Designing a minibinder against a Vibrio helix-turn-helix regulator

The binder covers a mostly helical patch of the target, a helix-turn-helix transcriptional regulator from Vibrio, where hydrophobic side chains lie among acidic ones. The structures here are computer models, so every effect on binding is a prediction rather than a measurement.

Target sequence: MFIKKANVARKLSVSCNSLDNWDDLPKSISSPRLGKSRYYIEEQINNWLLAKINQRPTTKEYSGDVKDEQCIRMSELKAITGLSRSKIYALIADKNFPRQVAIGQRVSVWLKSEIDYWFLSHECLVTNEY

Starting binder, 80 residues: QEIKEIEKLAEGFDPQHRYLFRLAVSIIKEGKKPKNAYIKKKLKLLRKFVKRQIKINKKDKELVKLYKIVLKLVEEILAQ

Structure prediction before any mutation:
């Protein structure tokens, strides 16, 4: 199955142009039959992302479905948690918050499936602080 | 209908609660489809979370109202 470049960028929470800078990303495809849009083979994108997820230091194994996964960047993560950047990284160091995934040289993301579980499991103390 | 009410009212809340209520709606919608053990576990987690939030936030009547709608929907699905 094919996935549009724009949808890959949305899945990863990055710009389309960011995808052009990553040498290890699967090659995009285009043809007259596919129209003007650039596409990727969805399985190759999912396998690439799963490899990035599994490159994290030894932690709990990833249990989500990479096909349905959505990535979150630090700015959105701060907004939804109400935590500072430094507090988030402190919680990661204490193994009390999902560890980031490095998908590019300077690009860290968090997995929505892991953030969702964290919220439901940790009683979401943030709701008392707003 | 109740899902739409949750979505509408959630738009007026802060980003944290908008995320939480969007997550709740997503789980409820998934739970209305043919069930599997994975979604049943998510529904039970959501039920436990919402019961706790109602207790913690009992002074915030608008927030408790939304949590009670979520709880009602979750319990209806789990009772099937």
């Amino acid at each position: 199955m094919f996935i549009k470049k724009a949808n890959v960028a949305r899945k990863l929470s990055v710009s389309c142009n960011s995808l052009d800078n990553w040498d290890d990303l699967p090659k995009s495809i285009s043809s007259p039959r596919l129209g003007k849009s650039r596409y990727y083979i969805e399985e190759q994108i999912n396998n690439w992302l799963l490899a990035k997820i599994n490159q994290r230091p030894t932690t709990k194994e990833y249990s989500g479905d990479v096909k349905d996964e959505q990535c979150i960047r630090m700015s959105e993560l701060k907004a939804i948690t109400g935590l500072s950047r430094s507090k988030i990284y402190a919680l990661i160091a204490d193994k009390n918050f999902p560890r980031q995934v490095a998908i590019g040289q300077r690009v860290s993301v968090w997995l929505k499936s892991e953030i969702d579980y964290w919220f439901l499991s940790h009683e979401c103390l943030v709701t008392n602080e707003y | 209908q109740e899902i739409k009410e949750i979505e509408k009212l959630a738009e007026g809340f802060d980003p944290q609660h908008r995320y939480l209520f969007r997550l709740a709606v997503s789980i409820i919608k998934e739970g209305k489809k043919p069930k599997n053990a994975y979604i049943k576990k998510k529904l039970k987690l959501l039920r436990k979370f919402v019961k706790r939030q109602i207790k913690i936030n009992k002074k915030d009547k608008e927030l408790v109202k939304l949590y009670k709608i979520v709880l009602k929907l979750v319990e209806e699905i789990l009772a099937q």

Each mutant is made from the best design so far, the incumbent, and compared with it. Replacements are always in the binder.

Q: What happens with Y to L at position 19, L to M at 23, L to I at 45 and Y to F at 67? Y19 lies against target I80 and F119 and hydrogen-bonds to D116. L23 touches target D116 and L120, L45 touches Y117, and Y67 has no lasting contact.

A: The calculation strongly disfavors this mutant and finds no reliable binding arrangement. Leucine cannot make tyrosine's hydrogen bonds, a plausible cost, though no replacement is tested alone.

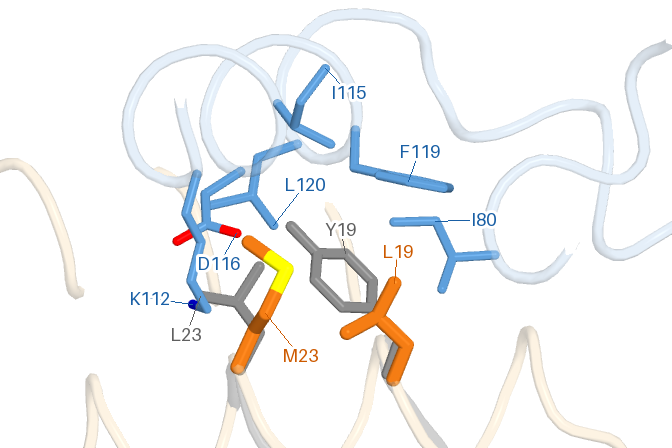
L23M and Y19L overlaid on the earlier pose near target I80, D116, F119 and L120, with old side chains gray, new ones orange and target residues blue. Dashes in these pictures mark polar contacts in a single prediction; the description keeps to bonds found in a majority of the models.

Q: How about L to F at position 46, where the leucine grazes target L120?

A: This is expected to hurt badly, and the binder's placement becomes uncertain. The ring may be too bulky for this spot.

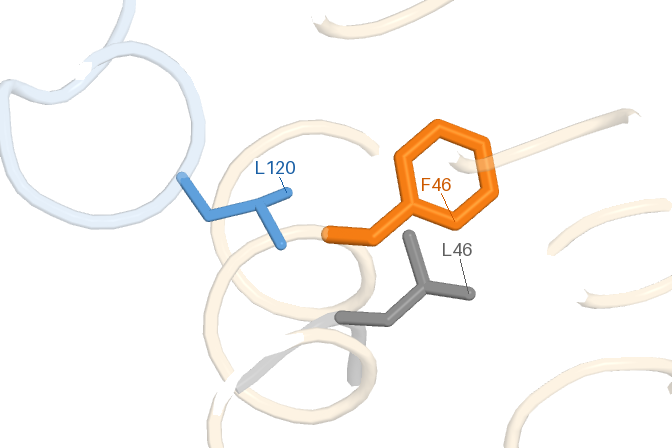
L46F overlaid on the earlier pose beside target L120.

Q: What about L to F at position 23 and I to E at 56? L23 meets target D116 and L120, while I56 has no consistent partner.

A: Predicted binding is about unchanged, so the incumbent stays. The binder sits differently, with F23 touching D116 but not L120, and E56 unengaged.

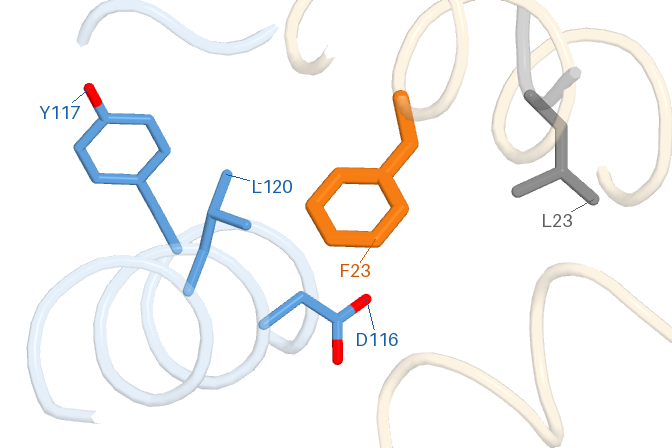
L23F near target D116, Y117 and L120, with the old binder overlaid on the new pose.

Q: And L to H at position 23 with R to V at 52? L23 rests on target D116 and L120, and R52 forms a salt bridge with E123.

A: A much weaker binder is expected, with no dependable pose. Either a polar ring beside L120 or the removal of arginine's charge could be responsible.

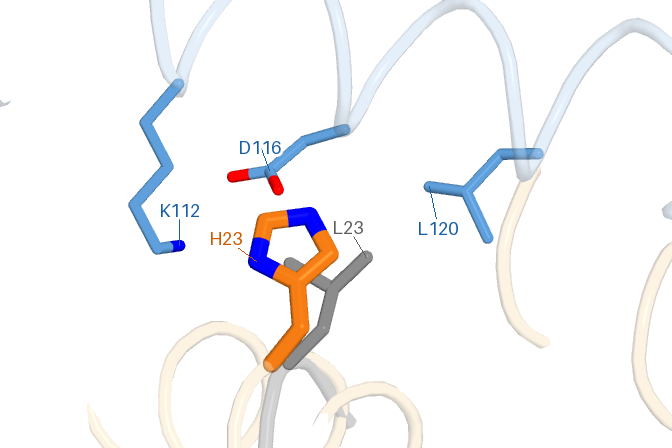
L23H overlaid on the earlier pose near target K112, D116 and L120.

Q: What does L to A do at position 20, which contacts target F119?

A: It is expected to help, and the mutant becomes the incumbent. A20 still reaches F119, and binder L45 gains contact with target L120. The smaller side chain may let the neighboring residues settle closer.

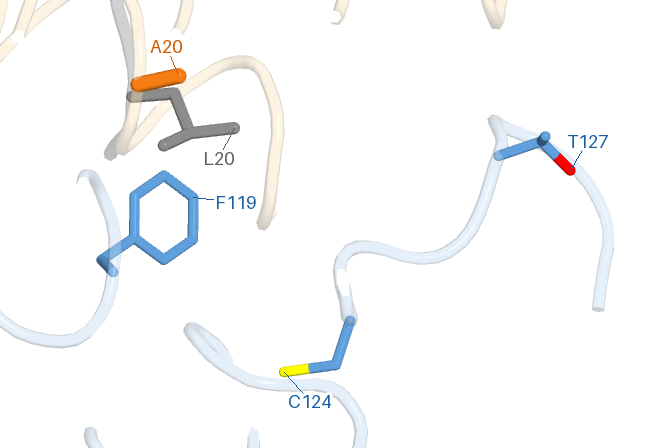
L20A with target F119, C124 and T127.

Q: What comes of K to E at position 41 and I to K at 56? K41 has no regular partner, and I56 brushes target T127.

A: The calculation favors the pair, and both carry forward. E41 stays unengaged and K56 only skims target C124, L125 and V126, so the contacts do not explain the gain.

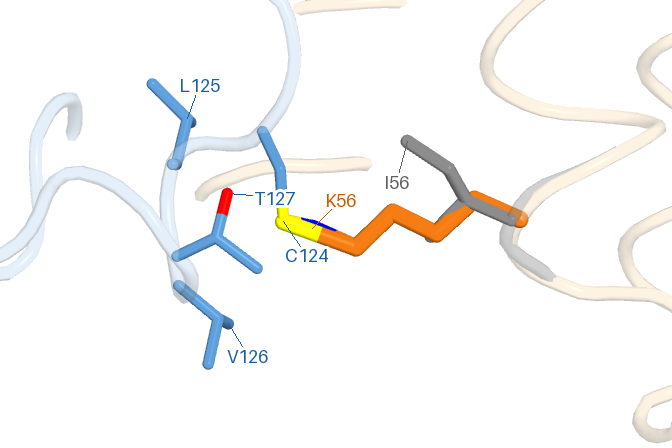
I56K beside target C124 through T127.

Q: How does A to L at position 20 fare with L to F at 45? A20 touches target F119, and L45 lies against Y117 and L120.

A: Together they are expected to hurt greatly, leaving no trustworthy pose. The starting design accommodated L20, so crowding by F45 is the likelier cause.

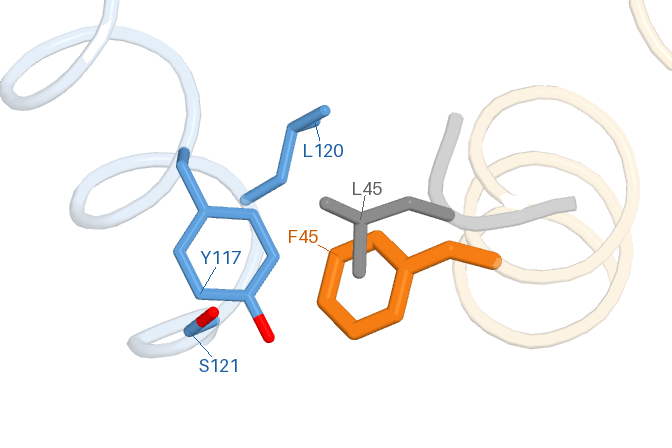
L45F near target Y117, L120 and S121.

Q: What about A to L at position 20, L to M at 23, Y to K at 38 and V to A at 74? A20 meets target F119, and L23 meets D116 and L120. Y38 and V74 have no lasting target contact.

A: This is expected to be a stronger binder, and it takes over with all four replacements. L20 keeps the F119 contact, and M23 spans D116, F119 and L120. Binder Y19 gains target I72 and K112, Q16 gains contact with I80, and K38 and A74 remain unengaged. Flexible methionine may fit the patch better, though this mutant cannot assign the credit.

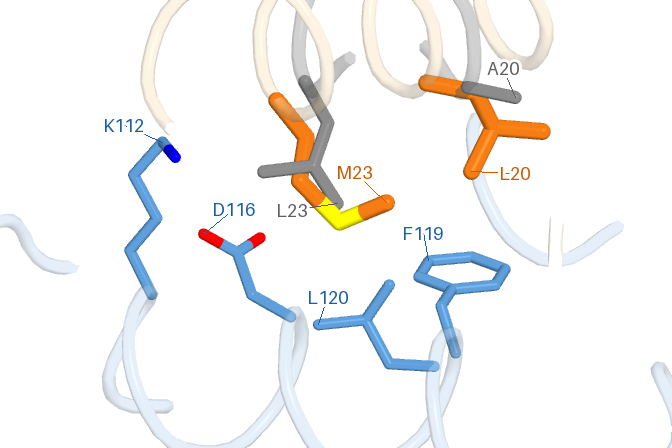
L23M and A20L with target K112, D116, F119 and L120.

Q: What follows from Y to F at position 19, L to V at 46, F to P at 49 and R to L at 52? Y19 nestles among target I72, I80, K112, I115 and F119 and hydrogen-bonds to D116. L46 touches target L120, F49 covers F119 and L120, and R52 hydrogen-bonds to the L120 backbone.

A: The set is heavily disfavored by the calculation, with no credible placement. Two hydrogen-bonding groups disappear and proline probably disrupts the binder's third helix. Any of these could matter.

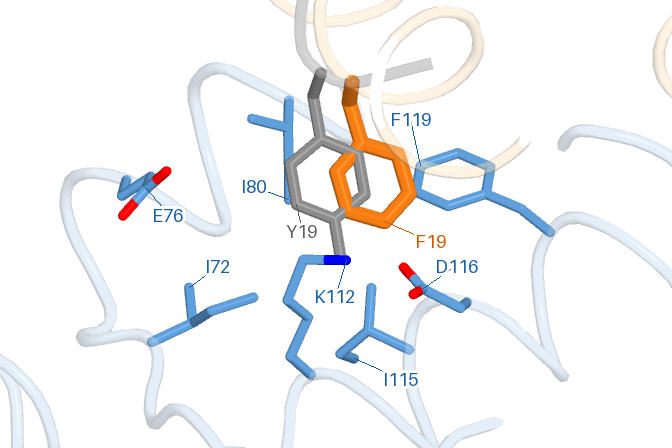
Y19F overlaid on the earlier pose near target I72, I80, K112, I115, D116 and F119.

Q: What about M to L at position 23, where methionine spans target D116, F119 and L120?

A: A far weaker binder is expected. L23 keeps D116 and L120 but misses F119. Binder Y19 loses target I72 and K112, and Q16 loses its hydrogen bond to the I80 backbone. New contacts of Q16 with target T81 and H17 with L125 apparently do not compensate. Methionine itself matters in this setting, probably through its longer, unbranched reach.

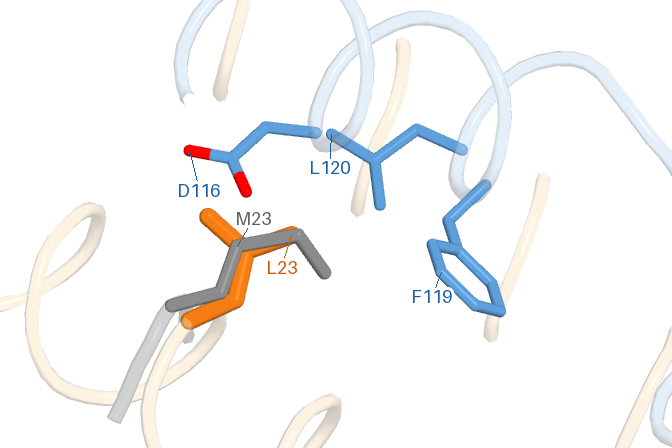
M23L with target D116, F119 and L120.

Q: How do L to K at position 45, F to Q at 49, R to M at 52 and K to R at 56 fare? L45 touches target Y117 and L120, F49 covers F119 and L120, R52 bonds to the L120 backbone, and K56 grazes V126 and T127.

A: They are expected to hurt severely. K45 keeps leucine's partners and M52 touches target E123. Q49 hydrogen-bonds to the target backbone at F119 and H122, and R56 does so at E123 while touching T127. However, binder L20 and M23 lose F119, and Q16 loses its I80 hydrogen bond. The new polar contacts seem a poor trade for hydrophobic cover.

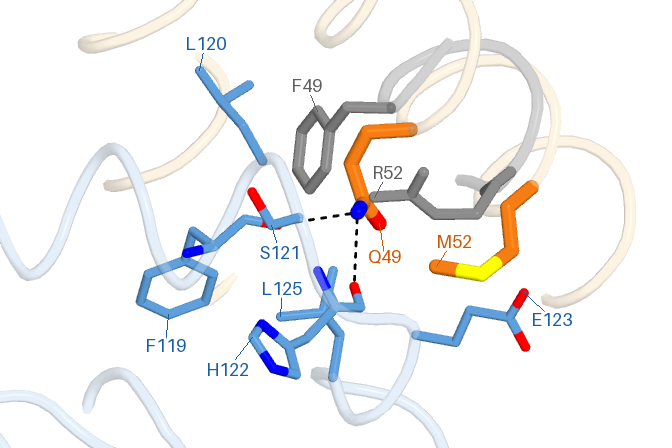
R52M and F49Q near target F119 through E123 and L125.

Q: What of R to K at position 18 and I to E at 39, neither a regular contact site?

A: The calculation sees little difference, and neither is kept. The new side chains also leave the target alone.

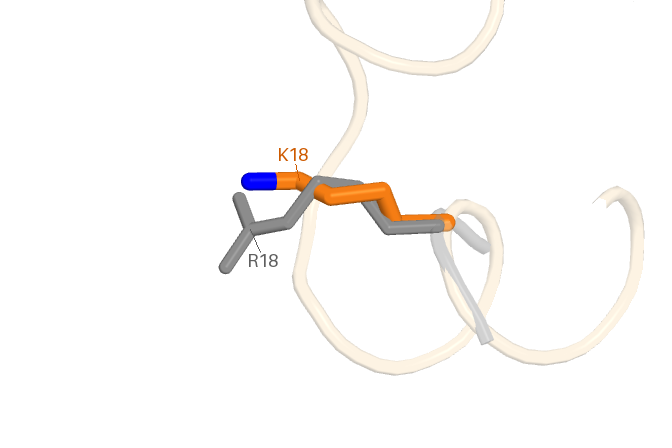
R18K, with no target residue close enough to draw.

Q: What happens with D to M at position 14, M to E at 23, I to M at 27 and K to Y at 56? D14 sits unengaged in a loop. M23 spans target D116, F119 and L120, I27 touches L120, and K56 brushes V126 and T127.

A: Much weaker binding is predicted, without a convincing pose. E23 is a natural suspect, since it would put negative charge beside acidic D116 and hydrophobic side chains.

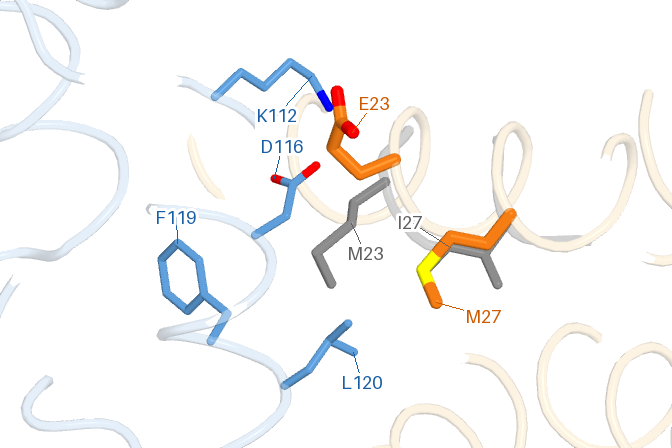
M23E and I27M overlaid on the earlier pose near target K112, D116, F119 and L120.

Q: And K to L at position 42 with K to E at 44? K42 skims target L120, and K44 has no consistent partner.

A: They are expected neither to help nor to hurt, so the incumbent stands. L42 also just skims L120 and E44 stays unengaged, suggesting both positions are peripheral.

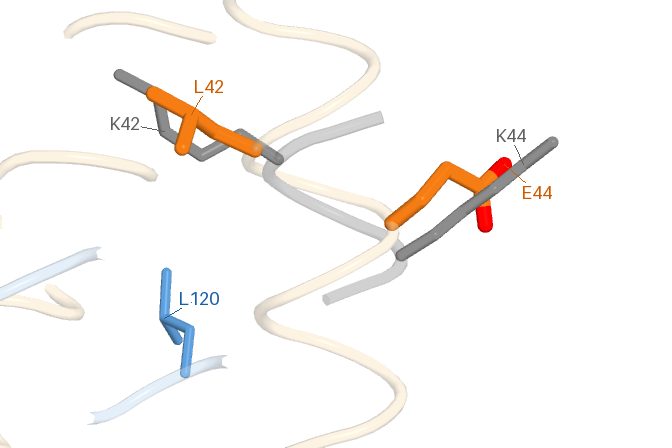
K42L and K44E with target L120.

Q: What about I to V at position 27, L to I at 46, R to K at 52 and K to L at 59? I27 and L46 touch target L120, R52 bonds to its backbone, and K59 is unengaged.

A: The calculation disfavors this by a wide margin. I46 keeps L120, the shorter V27 loses it, and L59 finds no partner. K52 trades the backbone bond for a salt bridge to target E123, while binder Q16 gains T81 but loses its I80 hydrogen bond. The losses probably outweigh the salt bridge.

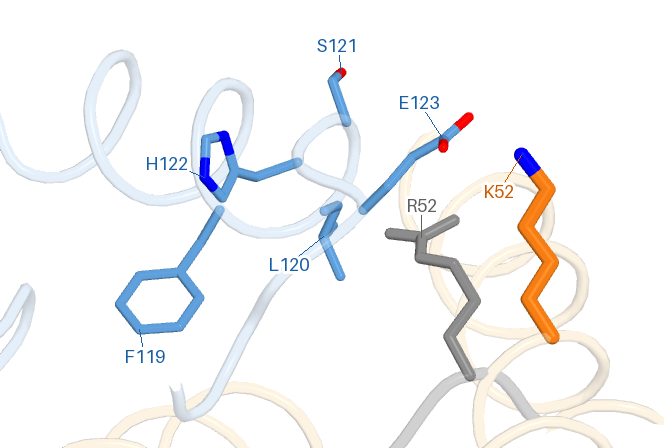
R52K near target F119 through E123.

Q: What does L to S do at position 43, which has no lasting target contact?

A: It is expected to hurt. S43 is equally unengaged, so the contacts offer no explanation. Serine may support the binder's helix less well.

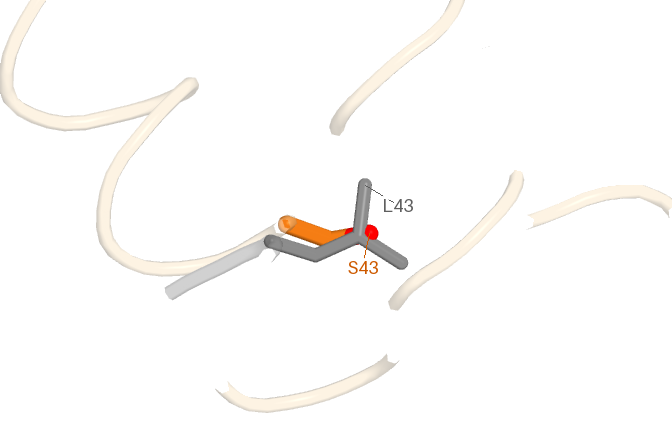
L43S, with no target residue close enough to draw.

Q: And K to R at position 8, an unengaged site in the first helix?

A: Predicted binding is essentially the same, and the replacement is dropped. R8 keeps the charge and gains no partner.

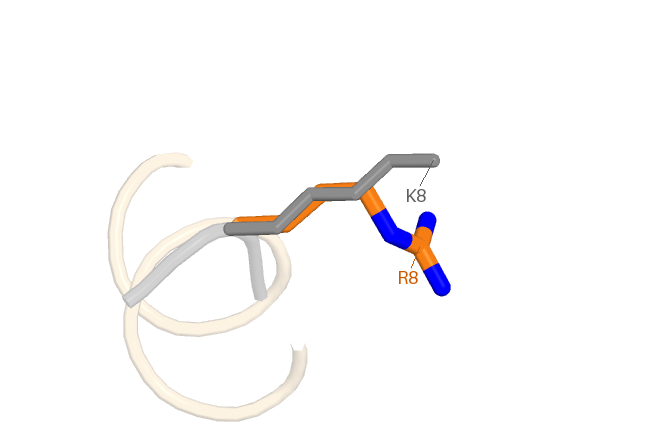
K8R, with no target residue close enough to draw.

The best design overall is the incumbent carrying M23, K38, E41, K56 and A74, with position 20 back at leucine. It is expected to be a much stronger binder than the start, and its modeled interface is confident.

Final sequence: QEIKEIEKLAEGFDPQHRYLFRMAVSIIKEGKKPKNAKIKEKLKLLRKFVKRQIKKNKKDKELVKLYKIVLKLAEEILAQ

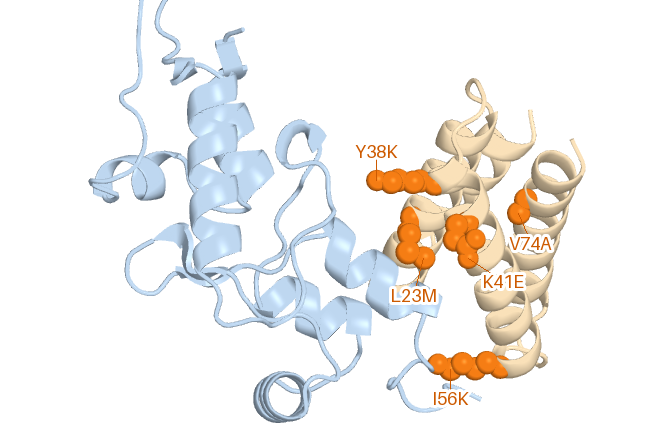
The final complex, target pale blue and binder pale orange, with side chains that differ from the start as orange spheres.

Against this target, the predictions favor hydrophobic cover over its F119 and L120, supplied by binder L20, M23, I27, L45, L46 and F49. Methionine at 23 has the most direct support in the final setting, while position 20 can take alanine or leucine, depending on context.

Polar anchors border that patch. Binder Y19 offers a ring to the site around target I72, I80 and I115 and a hydroxyl to D116. Binder Q16 and R52 hydrogen-bond to the target backbone at I80 and L120 respectively, and P15 rests on target A79.

The calculations argue against phenylalanine at 46, serine at 43 and a return to leucine at 23. Less certainly, because these came with other changes, they disfavor losing Y19 or R52, adding bulk at 45, shortening I27, putting proline at 49, and placing polar or charged side chains at 23, 45 or 49.